# Reading mutations in a minibinder against a bacterial helicase

The starting design is a 67-residue minibinder that lays its strands and loops against a largely helical face of a bacterial helicase, represented here by what may be a single domain.

Target: MGNIVYFDLETQKSAAEVGGWGNIDRMGVSVAVLYHSQKAEYEVYLEKDVDRLISDLRRADLVVGFNVLRFDYTVLAAYSVFDLSTVPTLDLMVSLEEKIKHRVGLDAVAEATCGVKKTASGMEAIQWWREGKQRQVVEYCCYDVKATRLVHEHGVRTGKVSFVSHKTFLKQSVAVDWASIGPVEHLTR

Starting design: MIEAIRRAVAEVGDQYTVTASENPEGGHVFVYVRDDDPDTGETRYPVFDFRLTLPDDEAVDAVLAAL

In silico complex, binder last:
Amino acid sequence: MGNIVYFDLETQKSAAEVGGWGNIDRMGVSVAVLYHSQKAEYEVYLEKDVDRLISDLRRADLVVGFNVLRFDYTVLAAYSVFDLSTVPTLDLMVSLEEKIKHRVGLDAVAEATCGVKKTASGMEAIQWWREGKQRQVVEYCCYDVKATRLVHEHGVRTGKVSFVSHKTFLKQSVAVDWASIGPVEHLTR
Amino acid sequence: MIEAIRRAVAEVGDQYTVTASENPEGGHVFVYVRDDDPDTGETRYPVFDFRLTLPDDEAVDAVLAAL
């Protein structure tokens, strides 16, 4: 059985606060969460735990996330010289963007596909962190990790996911190939 | 279930704070057991994803086993 981990992190600072999207590596980790599929366990990391987070990502047979290749791994590049792009990764946003030719948010996909409603934003999480409300940031990050997992599992099971187009306001379905992307050496049970 | 967990954890120590939140999957709950270790000064957040129908004693056992 392969070890798929679902991953998301929250930052201490916004892109605006660090001078723009060219400076993602300056945004800093506040909270990160993994869901370990093999153990069926959530694990929470604070900034002091980032070395352990990176070690756990490196051990995964597949990392699944939403916009992690360009965003989360760039945030983590400030903490280690290890190139996380070498870790087998399925980025659901990148996969969907390739198929539909525009970006889509996790909230739009999760709601249309699984009936999951997002109640907060990454900007609210940064504000909570600034106010010392660590539990709220942990809660938000756990929510997004589970929403990501539910979308991925739906796509593997049915071969498709859905979203509501911002242009047409209509629900659309898109075929996905996620069942064929996984740990080759360790077949999932 | 939350009250049963809160009472059981309180008997282990007063360093723990139990909270819960909505779960993206219906019929489930996230339970957070914040651990403010007085010896090290470190904070940890054990998190559990429980089906709401899980018997209270099973949820309590799972939490206590992780502390």
């Amino acid at each position: 059985m392969g070890n798929i981990v679902y991953f998301d992190l929250e930052t201490q600072k916004s892109a605006a606060e660090v001078g723009g999207w060219g400076n993602i590596d300056r945004m800093g980790v506040s909270v990160a969460v993994l869901y370990h599929s093999q153990k069926a366990e959530y694990e929470v990391y604070l900034e002091k735990d980032v070395d352990r987070l990176i070690s756990d990502l490196r051990r995964a047979d597949l990392v699944v996330g939403f916009n992690v290749l360009r965003f989360d791994y760039t945030v983590l590049a400030a903490y280690s010289v290890f190139d996380l792009s070498t870790v087998p990764t399925l980025d659901l946003m990148v996969s969907l963007e390739e198929k539909i030719k525009h970006r889509v948010g996790l909230d739009a996909v999760a709601e249309a596909t699984c009936g999951v409603k997002k109640t907060a934003s990454g900007m609210e999480a940064i504000q909570w962190w600034r106010e010392g409300k660590q539990r709220q940031v942990v809660e938000y990050c756990c929510y997004d990790v589970k929403a990501t997992r539910l979308v991925h599992e739906h796509g593997v099971r049915t071969g498709k996911v859905s979203f509501v187009s911002h242009k047409t306001f209509l629900k659309q379905s898109v075929a996905v190939d996620w069942a064929s992307i996984g740990p080759v050496e360790h077949l999932t049970r | 279930m939350i009250e049963a967990i809160r009472r059981a954890v309180a008997e282990v120590g007063d360093q723990y704070t139990v909270t819960a939140s909505e779960n993206p999957e219906g019929g489930h709950v996230f339970v957070y057991v914040r651990d403010d270790d007085p010896d090290t000064g470190e904070t940890r957040y054990p998190v559990f994803d429980f089906r709401l129908t899980l018997p209270d004693d099973e949820a309590v056992d799972a939490v206590l086993a992780a502390l």

At the center, the binder's F30, Y32 and V47 cover a patch formed by the target's Y42, V138, E139 and C142. On one side, the binder's N23, P24 and E25 gather around the target's K146, and its D49 forms salt bridges to K146 and R149. On the other, the binder's Y45 rests against the target's V44, Q134, R135 and V138, while its E42 pairs with K48.

All structures and effects described here are computed predictions, and none has been confirmed by experiment. Mutations always refer to the binder, and each design is built on and compared with the baseline, the best design so far.

## Design 1: T19V+R34Q

T19V+R34Q is predicted to be strongly deleterious. The binder's T19, in strand 1, only grazes the target's R135, and R34, in strand 2, only grazes Q134. The mutant has no reliable pose, and such light contacts do not explain why.

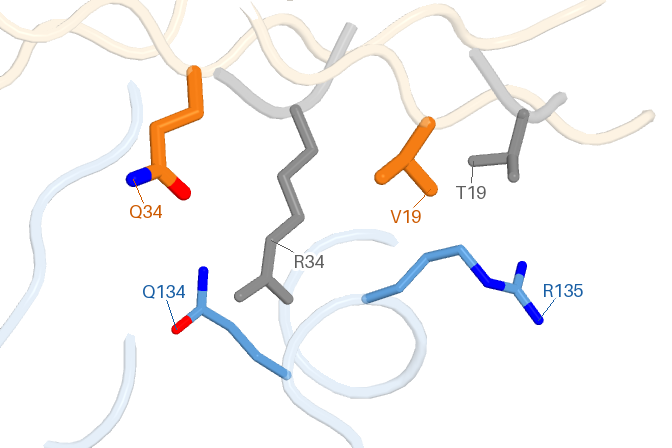
T19V+R34Q near the target's Q134 and R135, with old side chains gray, new ones orange and target residues blue. Dashes in these pictures mark polar contacts in a single prediction; the discussion ignores those that don't recur across predictions.

## Design 2: T19W+T43D+Y45K

T19W+T43D+Y45K is expected to reduce affinity sharply. Both threonines are peripheral, but the binder's Y45 spreads its ring across the target's V44, Q134, R135 and V138. Lysine would give up that broad surface and bring positive charge toward R135, possibly explaining why no convincing pose emerges.

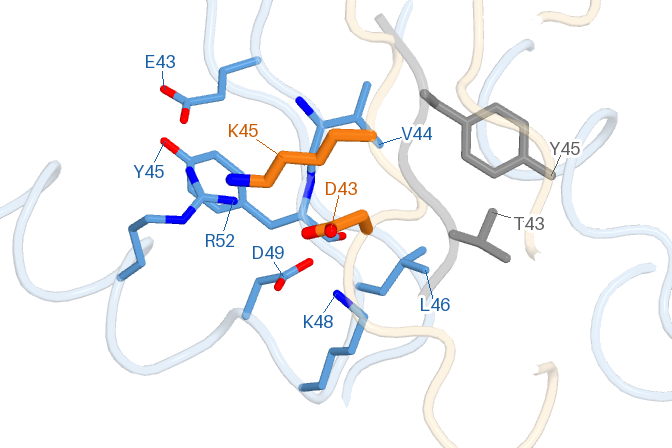
Y45K and T43D, laid onto the baseline pose, near the target's V44, L46, K48 and R52.

## Design 3: E22K+E25K+E42R

E22K+E25K+E42R is predicted to destabilize the complex severely, leaving its arrangement uncertain. The binder's E22 only brushes the target's Y143, but E25 and E42 form salt bridges to K146 and K48. Reversing those charges likely turns attraction into repulsion.

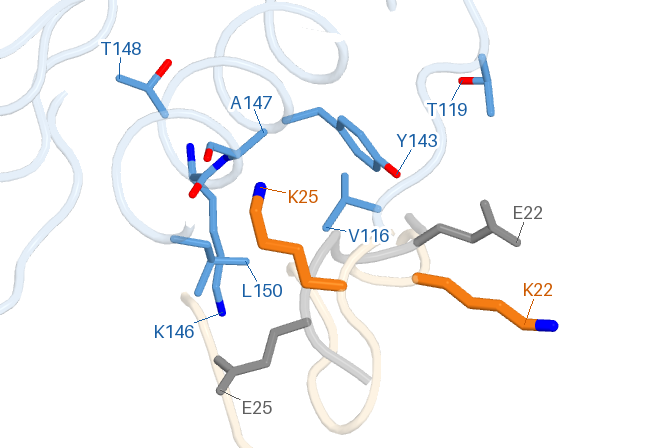
E25K and E22K, laid onto the baseline pose, near the target's Y143, K146 and L150.

## Design 4: P24G+E25D

P24G+E25D is predicted to impair binding. The binder's P24 packs against the target's V116, Y143 and K146, whereas glycine merely skims Y143. The shorter D25 keeps the K146 salt bridge but loses L150. Elsewhere, the binder's E42 releases the target's K48, while T43 gains hydrogen bonds to K48 and R52. These apparently do not make up for a more flexible, less well packed loop.

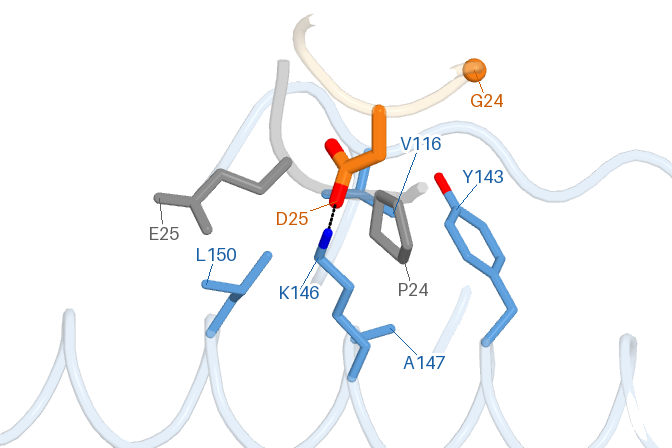
E25D and P24G near the target's V116, Y143, K146 and L150.

## Design 5: T19V+E22R+D49L

For T19V+E22R+D49L, the expected result is a large drop in affinity, with no dependable pose. Of the replaced residues, D49 in strand 4 does the most: leucine cannot reproduce its salt bridges to the target's K146 and R149. The other mutations may contribute too.

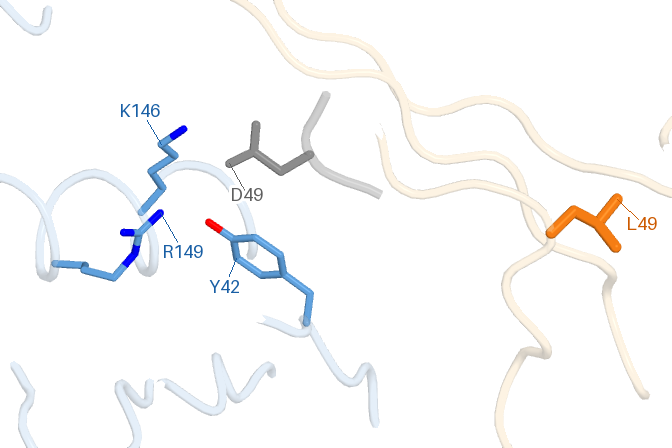
D49L, laid onto the baseline pose, near the target's Y42, K146 and R149.

## Design 6: F30I+R34A+T43R

F30I+R34A+T43R is predicted to impair binding badly, and the binder cannot be placed with confidence. Its F30 spans the target's Y42, C142 and K146, which a smaller, branched isoleucine may fail to do. T43R also puts positive charge near the target's K48, so the cause remains ambiguous.

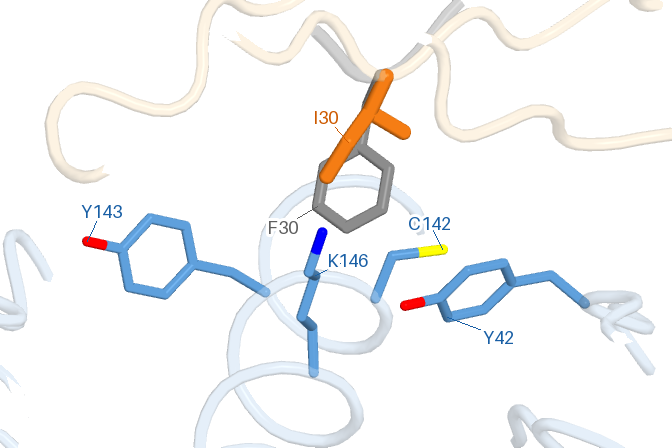
F30I, laid onto the baseline pose, near the target's Y42, C142, Y143 and K146.

## Design 7: F30W+E42D+D49L

A strongly deleterious effect is predicted for F30W+E42D+D49L, which yields no trustworthy pose. Tryptophan may crowd the space F30 fills, aspartate may fall short of the target's K48, and leucine removes the charge facing its K146 and R149. These effects cannot be separated.

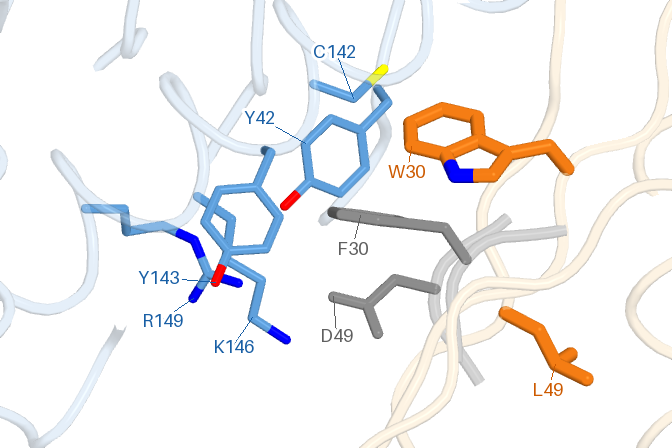
F30W and D49L, laid onto the baseline pose, near the target's Y42, C142, K146 and R149.

## Design 8: Y32R+Y45W

Y32R+Y45W is predicted to destabilize the complex greatly. The binder's Y32 packs on the target's V138 and E139; arginine loses that packing and sits close to the like-charged R135. W45 retains most of the tyrosine's partners, adding L46 and a backbone hydrogen bond to the target's V44. Farther away, the binder's N23 loses K146. Repulsion and lost central packing probably outweigh the gains.

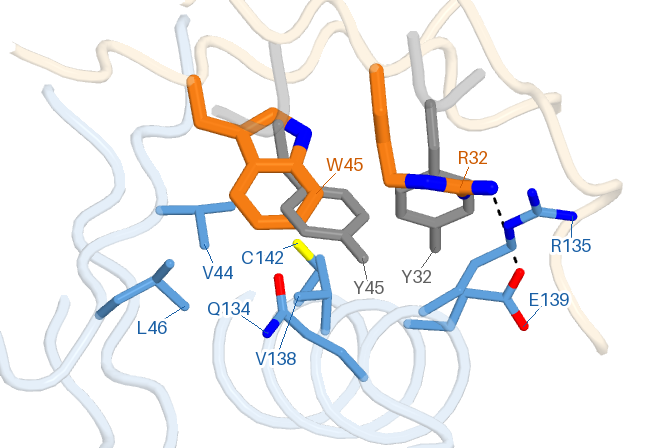
Y45W and Y32R near the target's V44, L46, R135, V138 and E139.

## Design 9: S21T+E22Q+V47Y

S21T+E22Q+V47Y is expected to reduce affinity substantially, and no clear pose is found. The binder's V47 fits against the target's Y42 and C142, where tyrosine may be too large. Threonine also adds a branch at position 21, which lies against the target's E139.

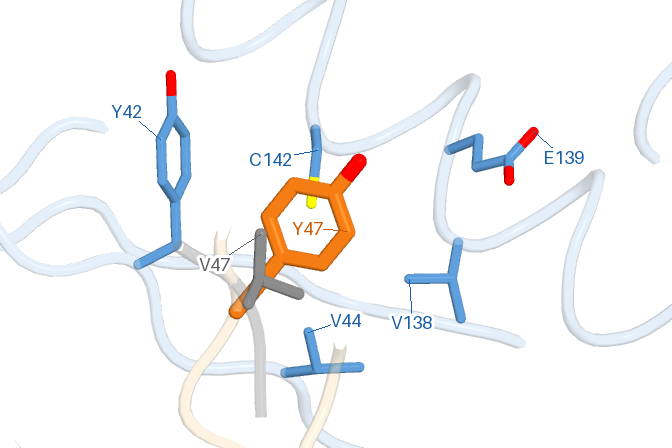
V47Y near the target's Y42, V44, V138 and C142.

## Design 10: P24T+E25I+D49Q

Binding is predicted to be heavily impaired by P24T+E25I+D49Q, with the pose left unresolved. All of the replaced residues touch the target's K146. Losing both acidic partners of that lysine, along with the rigid proline, plausibly undoes this side of the interface.

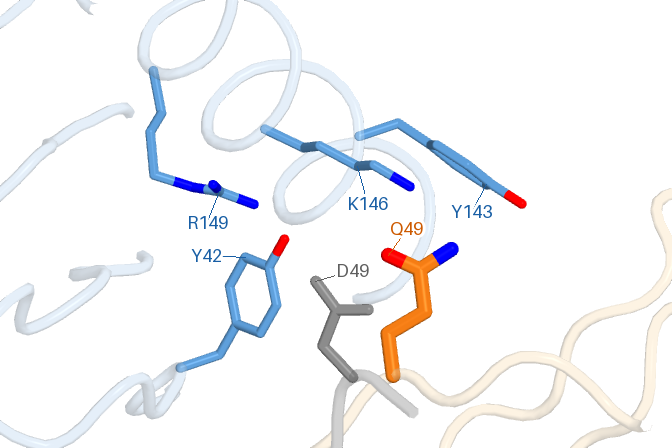
D49Q near the target's Y42, K146 and R149.

## Design 11: F30V+D49E

F30V+D49E is predicted to be highly deleterious and gives no credible pose. Valine offers the target's Y42 and C142 much less surface than phenylalanine. Glutamate preserves the charge of the binder's D49, but its extra length may misplace the salt bridges.

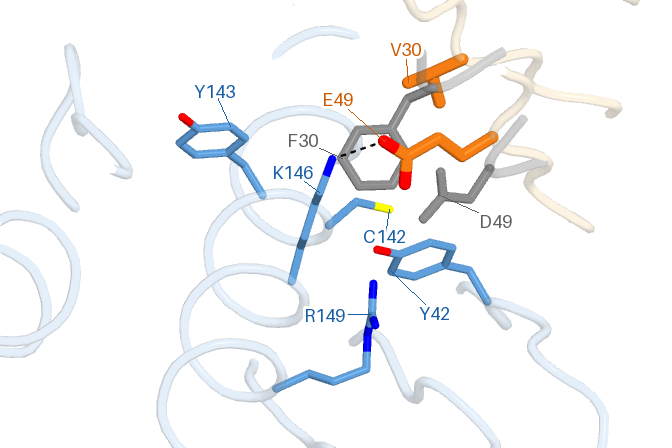
D49E and F30V near the target's Y42, C142, K146 and R149.

## Design 12: N23H+P24Q

With N23H+P24Q, affinity is expected to fall steeply. The binder's N23 hydrogen-bonds to the target's K146, whereas histidine just brushes Y143. Q24 keeps none of the proline's packing. The binder's S21 and E25 also lose packing, on the target's E139 and K146 respectively, suggesting that the loop depends on its precise shape.

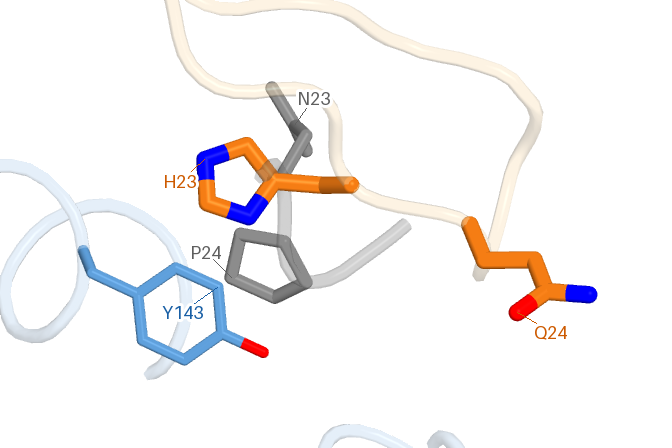
P24Q and N23H near the target's Y143, with the old binder laid onto the new pose.

## Design 13: P38D+Y45F

P38D+Y45F is predicted to destabilize the complex markedly, leaving no reliable pose. The binder's P38 makes no lasting target contact, and phenylalanine keeps the ring of Y45, so the contacts offer little explanation. Either the proline's hold on its loop or the tyrosine hydroxyl could matter.

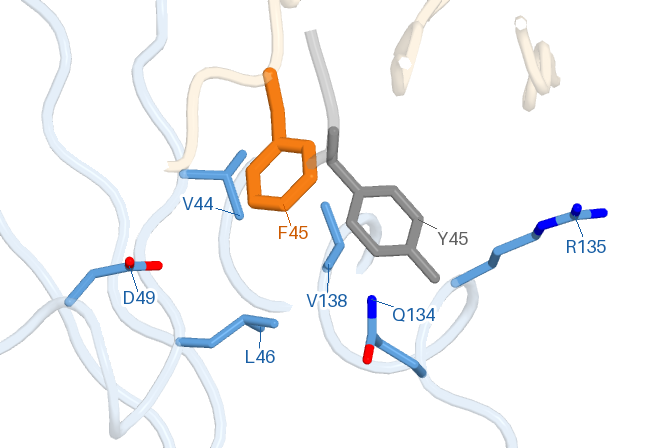
Y45F near the target's V44, L46, Q134, R135 and V138.

## Design 14: S21A+Y32F+R51A

S21A+Y32F+R51A is predicted to be beneficial. A21 still packs on the target's E139, while F32 keeps V138 and E139 and adds C142. Position 51 makes no steady contact before or after. The binder's Y45 gains a hydrogen bond to the target's Q134, although E25 loses L150 and D49 loses its R149 salt bridge.

Dropping the hydroxyls may suit this partly nonpolar patch, and removing an arginine may help against a basic surface, but no mutation is isolated. All three carry forward into the new baseline.

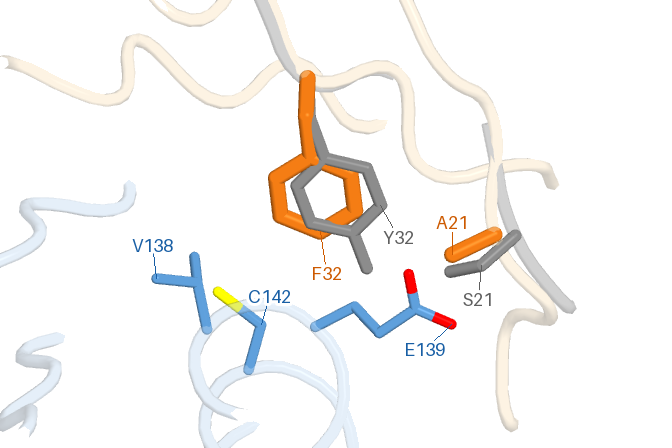
Y32F and S21A near the target's V138, E139 and C142.

## Design 15: A21V+F30I+E42R

A21V+F30I+E42R is predicted to impair binding severely, with no well-defined pose. Valine adds bulk against the target's E139, isoleucine removes the ring covering Y42 and C142, and arginine confronts K48 with a like charge. Any of these could be responsible.

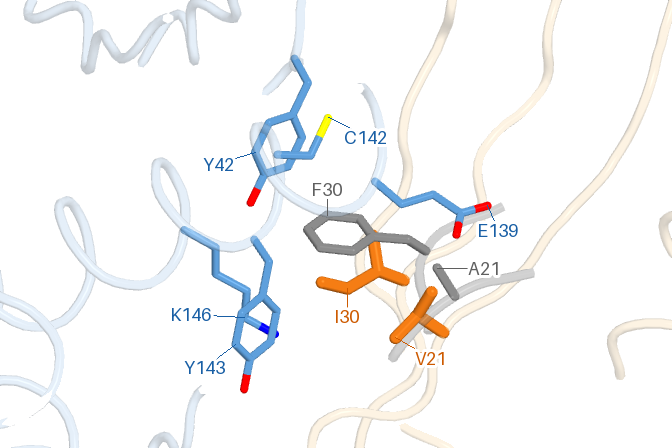
F30I and A21V near the target's Y42, E139, C142 and K146.

## Design 16: F32I+R34Q

F32I+R34Q is expected to enhance affinity. I32 gives up the target's C142 but holds V138 and E139, so a ring appears unnecessary here. Where R34 only grazed the target's Q134, Q34 hydrogen-bonds to R135, a natural partner for a neutral amide. The binder's Y45 adds packing on the target's L46, and D49 regains its R149 salt bridge.

R34Q also appears in design 1, with the opposite outcome, so its value may depend on the accompanying residues. Both mutations join the baseline.

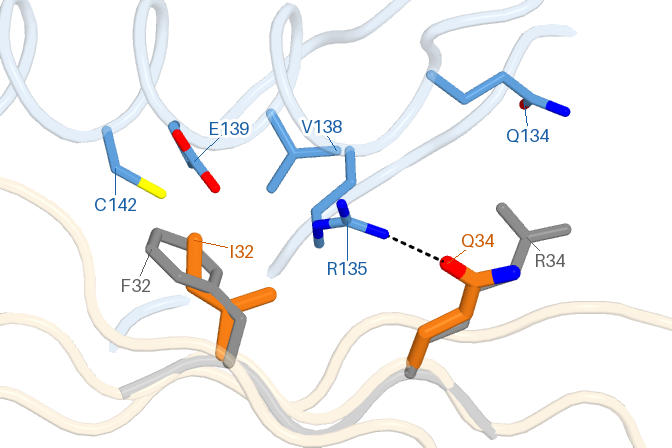
F32I+R34Q near the target's Q134, R135, V138, E139 and C142.

## Design 17: I32V+V47Q

The prediction for I32V+V47Q is strongly deleterious, and the pose becomes uncertain. Valine shortens the side chain covering the target's V138 and E139, while glutamine brings a polar group against its Y42 and C142. Together they probably erode the nonpolar center.

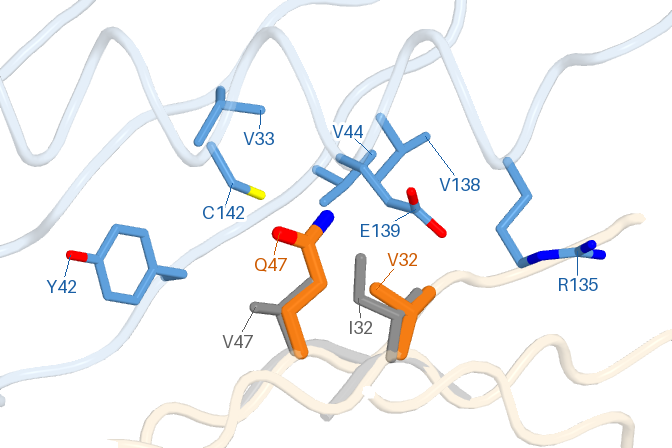
V47Q and I32V, laid onto the baseline pose, near the target's Y42, V138, E139 and C142.

## What this target wants from a binder

The best design overall is design 16, which carries S21A+Y32I+R34Q+R51A relative to the start. Its interface is modelled with confidence, and it is predicted to bind far better than the starting design.

Final design: MIEAIRRAVAEVGDQYTVTAAENPEGGHVFVIVQDDDPDTGETRYPVFDFALTLPDDEAVDAVLAAL

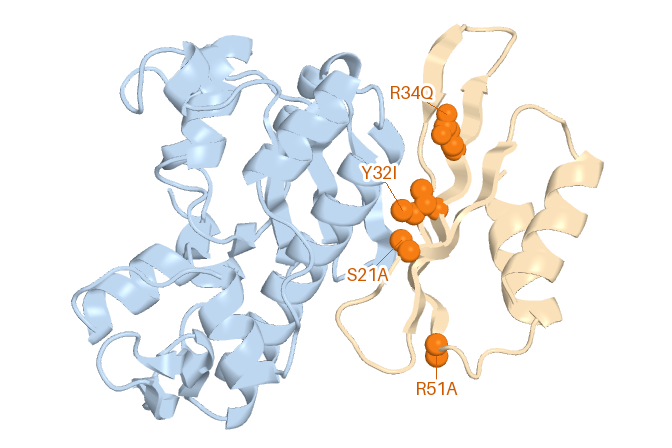
The final complex, with the target pale blue, the binder pale orange and side chains that differ from the start as orange spheres.

The predictions favor a closely fitted nonpolar center: the binder's F30 and V47 against the target's Y42 and C142, isoleucine at position 32 over V138 and E139, and a small residue at 21. Beside it, they favor the binder's Y45 across the target's V44, L46 and V138, with a neutral Q34 reaching R135.

Around the edge, they favor acidic side chains facing basic ones: the binder's E25 and D49 at the target's K146, D49 also at R149, and E42 at K48. The binder's N23 and P24 are best kept to hold the loop against K146 and Y143.

The changes to avoid are positive charge near the target's lysines and arginines, resizing F30, bulky or polar replacements for V47, and loss of P24. Because every design combines mutations, these preferences are inferences rather than isolated effects.